The target is the single-stranded DNA-binding protein from Flavobacteriales.

Target sequence: MKNKVQLIGYVGQDPEFRNFENEVSRLKCSIATHDRVKNAEGAYEDRTVWHNVVMFNKLASRASKILKRGDLCAIEGSLSYYSYTNTEQQSVNRTDVVARDFAYLGNASAKEPKSVEETA

Starting binder sequence: GEEEELAKKIQKRIDELLEEAKEDEDEDALYVEIFEAFGYSVAIAVPKKKGVAIVVVKKLKKNKPVTPDEMQDLALEAVAAWKKAQ

The predicted pose of the binder on its target:
């Protein structure tokens, strides 16, 4: 059974990065995706969904140098599911995206790089 | 008991990840998963190439909520242990 997800969206807050010995590291970020959905009355509404993304090792180190709040990025990864009990004694399901790759796709500002820069 | 069922689920997930890893071109890939089952928080780290899969488990405590940060820290422990075993 294959577990794969692709997200294209915007980085919410600046990613949280921790570095450890021997290239062990973790980056946490949230990614906003934007959809148009039809409500019960048949009208279209904008919906923003926040995804919890975590990265490890060299990928995390690279992303920490590249991704900032407001950047447009693509995430490829897999879903990790777990339940926890919140402070109101309710069982809550949570899903994290454990990233295996990312791509920087641009920033929220209209700033353009020079045309002679061809590599990402 | 629950520990036996947990061990079966963990082994099944490891086997499934290794099977999926055959399609991955990155020989250095490390597959990480976090889940809860049978009263335990679980993180696994499964390398594509020959190596030791790492499993970290923590028994859930009654009346103490587990936070998403705690689950991710468990995954970090698995990755750190895997790296140390290299």
């Amino acid at each position: 059974m294959k577990n794969k997800v692709q997200l294209i969206g915007y980085v919410g807050q600046d990613p949280e990065f921790r570095n450890f010995e021997n290239e062990v590291s973790r980056l946490k970020c949230s990614i906003a995706t934007h959809d148009r959905v039809k409500n019960a009355e048949g009208a279209y509404e904008d919906r923003t969904v926040w995804h919890n993304v975590v990265m490890f090792n060299k990928l995390a180190s690279r992303a920490s140098k590249i991704l900032k709040r407001g950047d447009l990025c693509a995430i490829e990864g897999s879903l990790s599911y777990y339940s926890y009990t919140n402070t109101e004694q309710q069982s809550v399901n949570r899903t994290d995206v454990v990233a295996r790759d990312f791509a920087y796709l641009g920033n929220a500002s209209a700033k353009e790089p020079k045309s002679v820069e061809e590599t990402a | 008991g629950e520990e036996e069922e947990l061990a079966k689920k963990i082994q099944k997930r490891i086997d499934e990840l290794l099977e999926e890893a055959k399609e991955d071109e990155d020989e250095d890939a490390l597959y990480v998963e976090i889940f809860e089952a049978f009263g335990y928080s679980v993180a696994i780290a499964v390398p594509k190439k020959k190596g030791v899969a790492i499993v970290v488990v923590k028994k859930l405590k009654k009346n103490k909520p587990v936070t998403p940060d705690e689950m991710q820290d468990l995954a970090l422990e698995a990755v750190a242990a895997w790296k140390k075993a290299q």

All structures and binding effects described here come from computation, not experiment.

## Variant 1

Three binder mutations came together: E to A at position 36 in the first strand, and D to N at position 69 and Q to L at position 72 in the second helix. E36 had lain against target Y82 and S83, hydrogen-bonding to the S83 backbone. D69 had formed a salt bridge with target K28, while Q72 had touched target K28 and V54 and hydrogen-bonded to D96.

The set was predicted to destabilize the complex, so the starting design remained the reference. No reliable pose emerged. Losing polar pairings was a plausible cause, though no single mutation could be blamed.

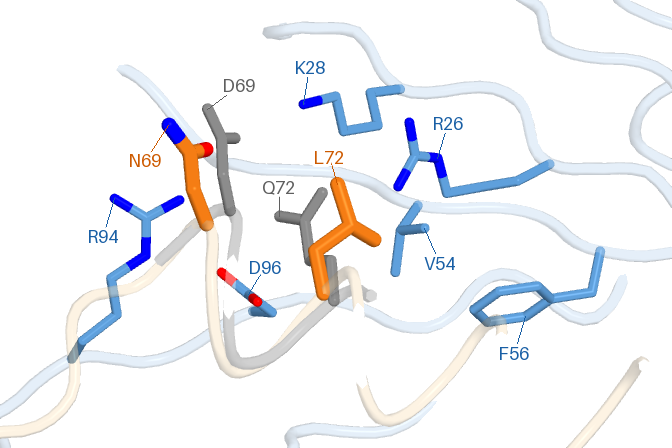
Q to L at position 72 and D to N at position 69, overlaid on the earlier pose near target K28 and D96, with old side chains gray, new ones orange and target residues blue. Only one of the repeated predictions is pictured each time, with dashes for its possible hydrogen bonds; the text counts only contacts that most of the models share.

## Variant 2

D to A at position 73 replaced a second-helix residue that had formed a salt bridge with target R26. This alone was predicted to destabilize the complex. The binder could not be placed with confidence, but alanine cannot pair with arginine, which suggested that the carboxylate mattered.

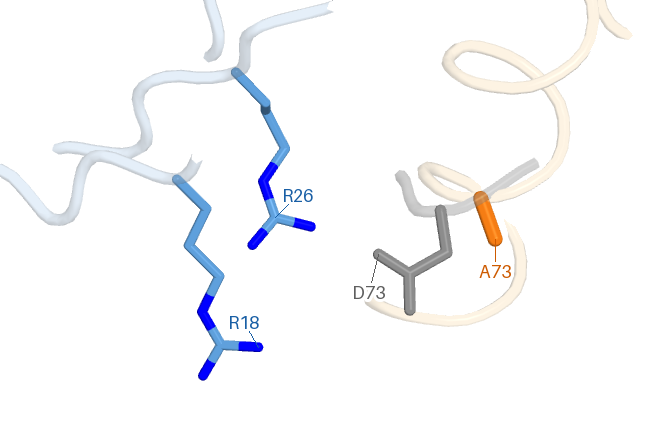
D to A at position 73, beside target R18 and R26.

## Variant 3

This variant combined P to K at position 65, P to W at position 68 and M to Y at position 71. The loop residue P65 had grazed target T85, N86 and T87. In the second helix, P68 had rested on target Y84 and R94, and M71 on target Y82.

The prediction was a destabilized complex, with no dependable pose. Two larger aromatics may have crowded the target's tyrosines, or losing the prolines may have loosened the binder's backbone.

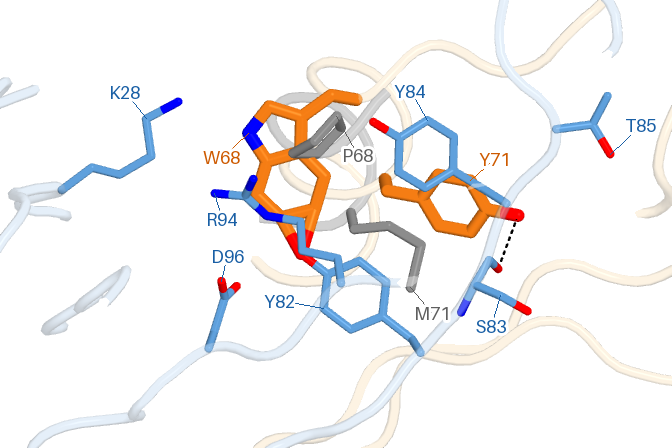
P to W at position 68 and M to Y at position 71, near target Y82, Y84 and R94.

## Variant 4

In the first strand, V to K at position 32 changed a side chain that had sat against target F56. The mutation was predicted to destabilize the complex and left the pose uncertain. Lysine probably paid a price for bringing charge into a nonpolar contact, and it also favors strands less than valine does.

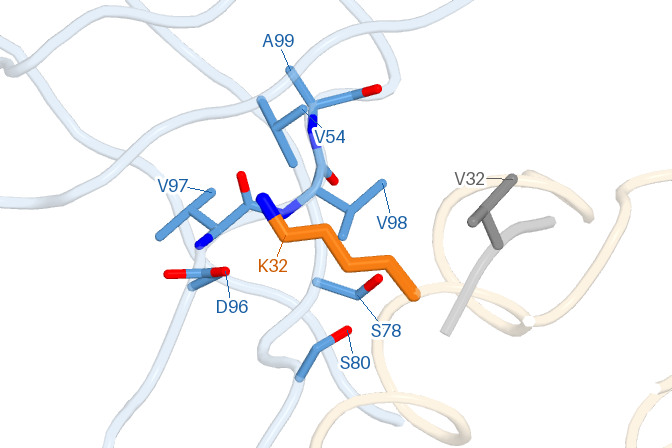
V to K at position 32, overlaid on the earlier pose near target V54, S80 and V98.

## Variant 5

The mutations were K to E at position 12 in the first helix, V to I at position 57 in the third strand and L to K at position 74 in the second helix. None of the old residues had made steady contact with the target. Together they were predicted to stabilize the complex greatly, and all three were carried forward in the new reference.

The new side chains had no steady contacts either, yet the interface shifted. Binder D28 gained a backbone hydrogen bond to target N57 and contact with K58, and binder L30 settled on target F56. Meanwhile, binder E36 and M71 left target Y82, and binder Q72 left target V54. The effect was presumably indirect, through the binder's fold or seating.

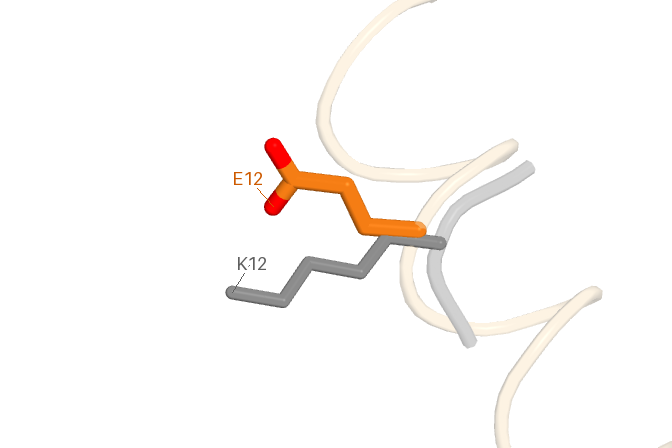
K to E at position 12, with the old binder overlaid on the new pose and no target residue close enough to draw.

## Variant 6

Next came S to R at position 41, V to L at position 66 and L to E at position 76. S41, in the second strand, had no steady partner, and the loop residue V66 had brushed target Y84 and T85. L76, in the second helix, had nestled among target F20, V24, R26 and F56.

The combination was predicted to destabilize the complex severely, and no trustworthy pose was found. Putting a carboxylate into that largely hydrophobic patch was the likeliest cause, although it was never tested alone.

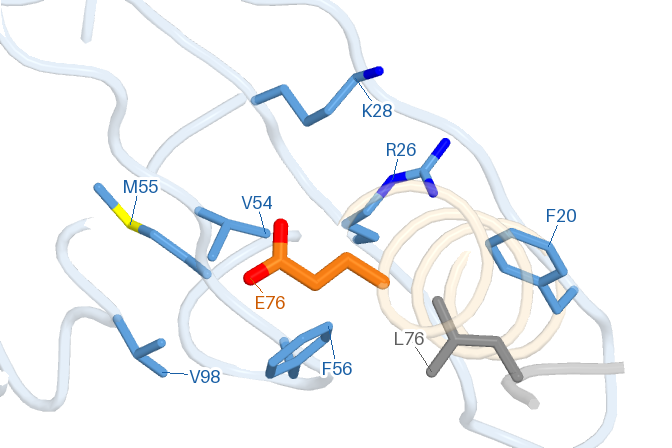
L to E at position 76, overlaid on the earlier pose near target F20, R26 and F56.

## Variant 7

V to W at position 79 enlarged a second-helix residue that had only skimmed target V24. Tryptophan was predicted to destabilize the complex. It did pack against V24, while binder K83 lost that contact and gained a hydrogen bond to the backbone of target N22. The ring may have displaced its neighbor, but the contacts gave no clear explanation.

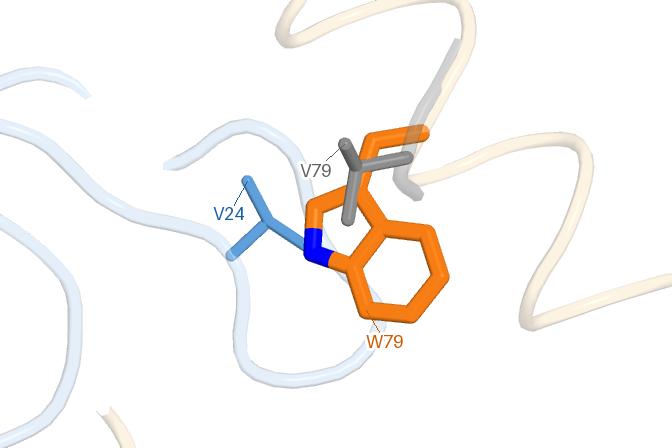
V to W at position 79, beside target V24.

## Variant 8

One residue along, A to M at position 80 replaced an alanine that had touched target F20 and V24 and made a backbone hydrogen bond to N22. A destabilized complex was predicted. Methionine reached target E21, N22 and V24, but the F20 contact and the hydrogen bond were gone. A small side chain probably let the helix approach more closely.

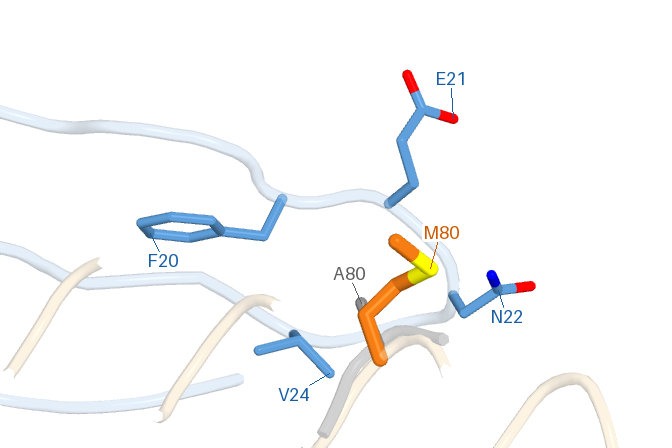
A to M at position 80, with target F20, E21, N22 and V24.

## Variant 9

This variant carried I to Y at position 34, E to D at position 36 and Q to D at position 72. In the first strand, I34 had leaned on target Y82, and E36 had lain on target Y84 while hydrogen-bonding to T85 and its backbone. Q72 had touched target R26 and F56, with a hydrogen bond to R26.

These mutations were predicted to destabilize the complex. Y34 kept its partner, and D72 formed salt bridges with target R26 and K28 but lost F56. D36 made only glancing contacts, probably being too short for the hydrogen bonds. The new salt bridges apparently did not cover the losses.

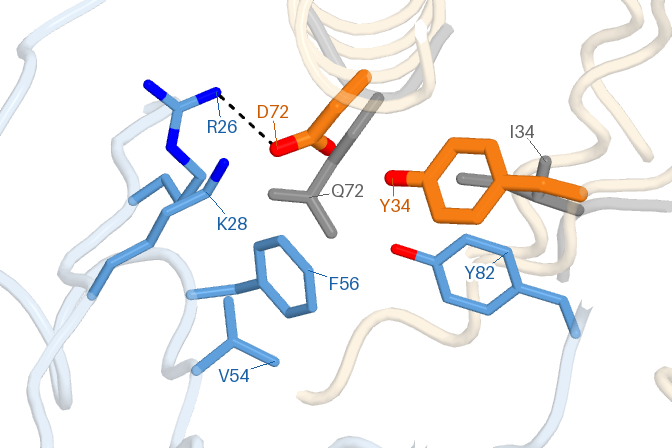
Q to D at position 72 and I to Y at position 34, with target R26, K28, F56 and Y82.

## Variant 10

E to R at position 20, K to H at position 62 and E to D at position 77 were made together. E20, in the first helix, had no steady contact, and the loop residue K62 had grazed target Q89. E77, in the second helix, had formed a salt bridge with target R18 and touched F20.

Predicted stability was essentially unchanged, and the reference was kept. R20 brushed target S78, H62 had no lasting partner, and D77 held target F20 but lost R18. That salt bridge seemed dispensable, unless the other changes compensated.

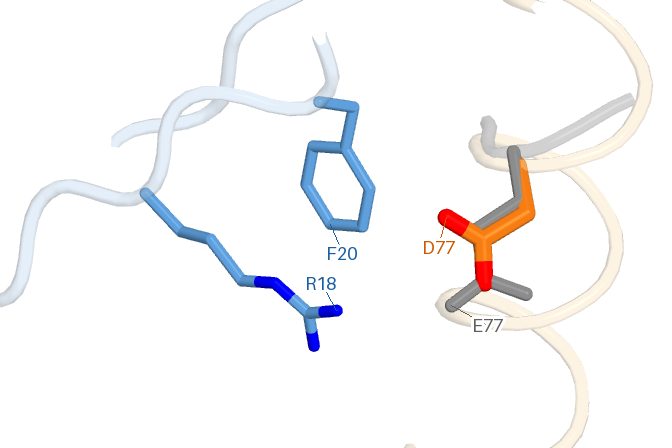
E to D at position 77, beside target R18 and F20.

## Variant 11

P to V at position 68 exchanged the proline that had rested on target Y82 and Y84. The complex was predicted to be about as stable as before, and the mutation was not retained. Valine met target Y82 and R94, suggesting that another compact nonpolar residue could serve here.

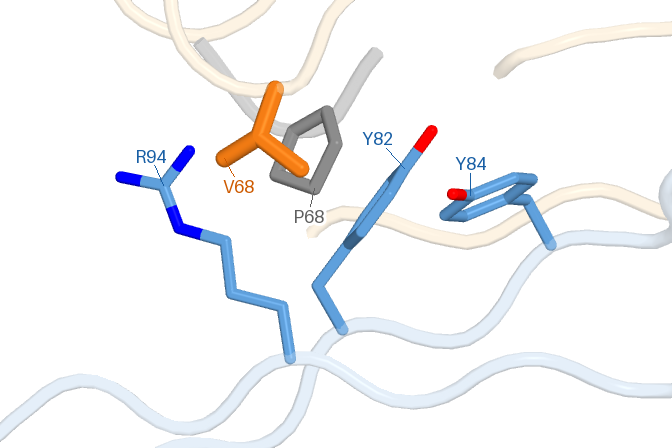
P to V at position 68, with target Y82, Y84 and R94.

## Variant 12

Here the mutations were L to P at position 30, E to K at position 36 and E to N at position 77. L30, in the first strand, had contacted target F56. E36 had engaged target Y84 and T85, and E77 target R18 and F20.

Strong destabilization of the complex was predicted. P30 touched target F56 and N57, K36 lay along target Y82 to Y84 without the T85 hydrogen bonds, and N77 kept only target F20. Binder Y31 also lost target R100. Proline may have distorted the strand, compounding the loss of polar contacts.

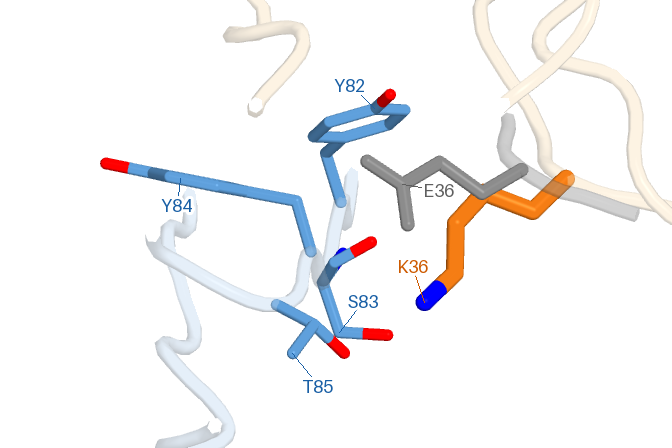
E to K at position 36, with target Y82, S83, Y84 and T85.

## Variant 13

This set comprised E to Q at position 20, F to M at position 35 and P to K at position 68. E20 had lacked a steady partner, F35 in the first strand had scarcely reached target Y82, and P68 had sat on target Y82 and Y84.

The mutations were predicted to destabilize the complex. Contacts at positions 20 and 35 were unchanged, while K68 kept target Y82 and traded Y84 for a salt bridge with D96. That may have been a poor exchange, or removing F35 may have weakened the binder's own packing.

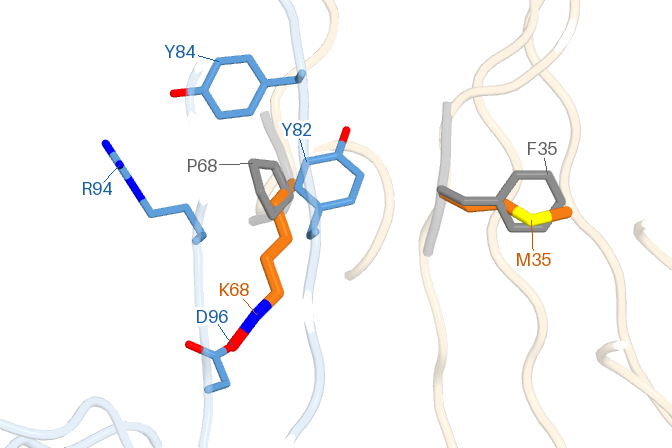
P to K at position 68 and F to M at position 35, near target Y82, Y84 and D96.

## Variant 14

V to K at position 32 was now made in the current reference, where valine still lay against target F56. It was predicted to destabilize the complex greatly, with no reliable pose. Seen in both backgrounds, the penalty suggested that this site needed a nonpolar side chain.

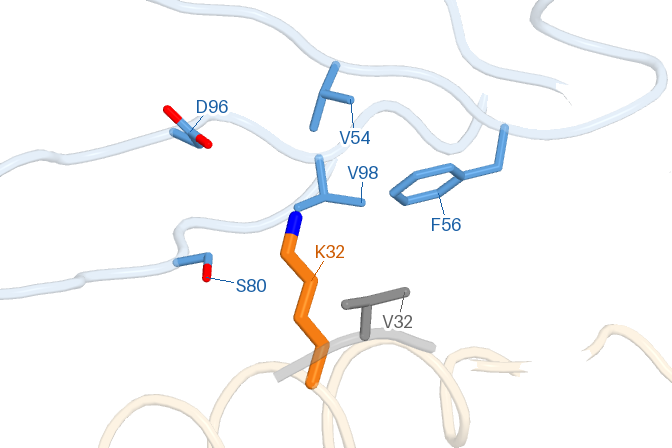
V to K at position 32, overlaid on the earlier pose near target V54, F56 and V98.

## Variant 15

K to L at position 74 restored the starting residue where lysine had made no steady target contact. The reversal was predicted to destabilize the complex sharply.

Leucine had no steady contact either, but binder D28 and L30 lost their hold on target F56, N57 and K58. Instead, binder E16 met target K2, and binder E20 met target M1 and R100. This singled out K74 as an important part of the gain in variant 5. It may have influenced how the binder folded or sat, though direct contacts could not explain it.

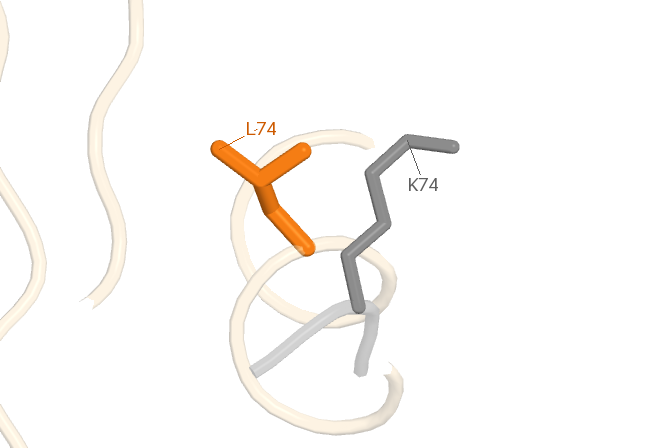
K to L at position 74, with the old binder overlaid on the new pose and no target residue close enough to draw.

## Variant 16

D to N at position 28 neutralized a loop residue that had touched target K58 and made a backbone hydrogen bond to N57. Little change in stability was predicted, so the reference stood. Asparagine kept the K58 contact without the hydrogen bond, implying that neither the charge nor that bond was essential.

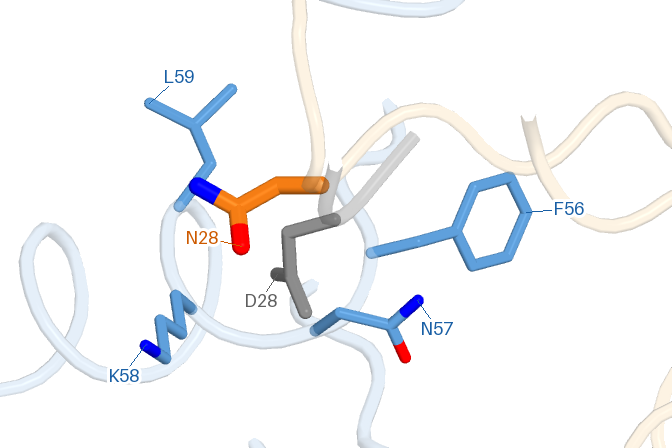
D to N at position 28, near target F56, N57 and K58.

## Variant 17

G to L at position 51 added a side chain at a loop site with no steady target contact. It was predicted to stabilize the complex, and the variant became the reference.

Leucine found no steady partner itself. Elsewhere, binder E36 added packing against target T85, binder K83 exchanged target V24 for a hydrogen bond to the N22 backbone, and binder Y31 lost target R100. Replacing glycine may have stiffened the loop, but the contacts did not establish a cause.

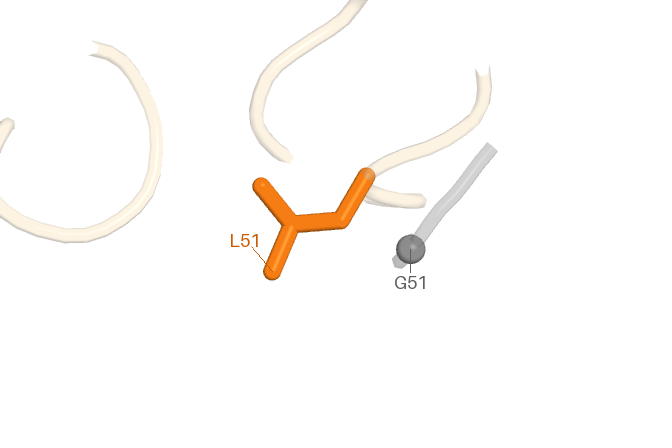
G to L at position 51, with no target residue close enough to draw.

## The final design and its lessons

Variant 17 was the best overall, with a complex predicted to be far more stable than the starting one. It carried K to E at position 12, G to L at position 51, V to I at position 57 and L to K at position 74.

Final sequence: GEEEELAKKIQERIDELLEEAKEDEDEDALYVEIFEAFGYSVAIAVPKKKLVAIVVIKKLKKNKPVTPDEMQDKALEAVAAWKKAQ

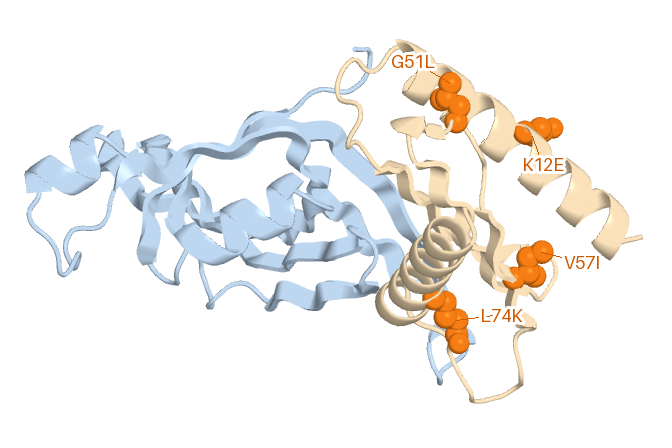
The final complex, with the target pale blue, the binder pale orange and side chains that differ from the start as orange spheres.

The predictions favored a nonpolar center, with binder L30, V32 and L76 on target F56, and L76 and a small A80 on target F20 and V24. Binder I34 and a compact residue at 68, proline or valine, covered target Y82. Around this center, binder acids faced the target's basic residues: D69 paired with K28 and R94, D73 with R18 and R26, and D24 and D26 with R100. Glutamate at 36 and glutamine at 72 supplied hydrogen bonds, although they were only ever mutated in combinations.

The predictions argued against lysine at 32, bulk at 79 or 80, removing the acid at 73 and, less certainly, charge at 76 or proline at 30. Both predicted gains came from positions without steady target contact, where the clearest preferences were lysine over leucine at 74 and leucine over glycine at 51.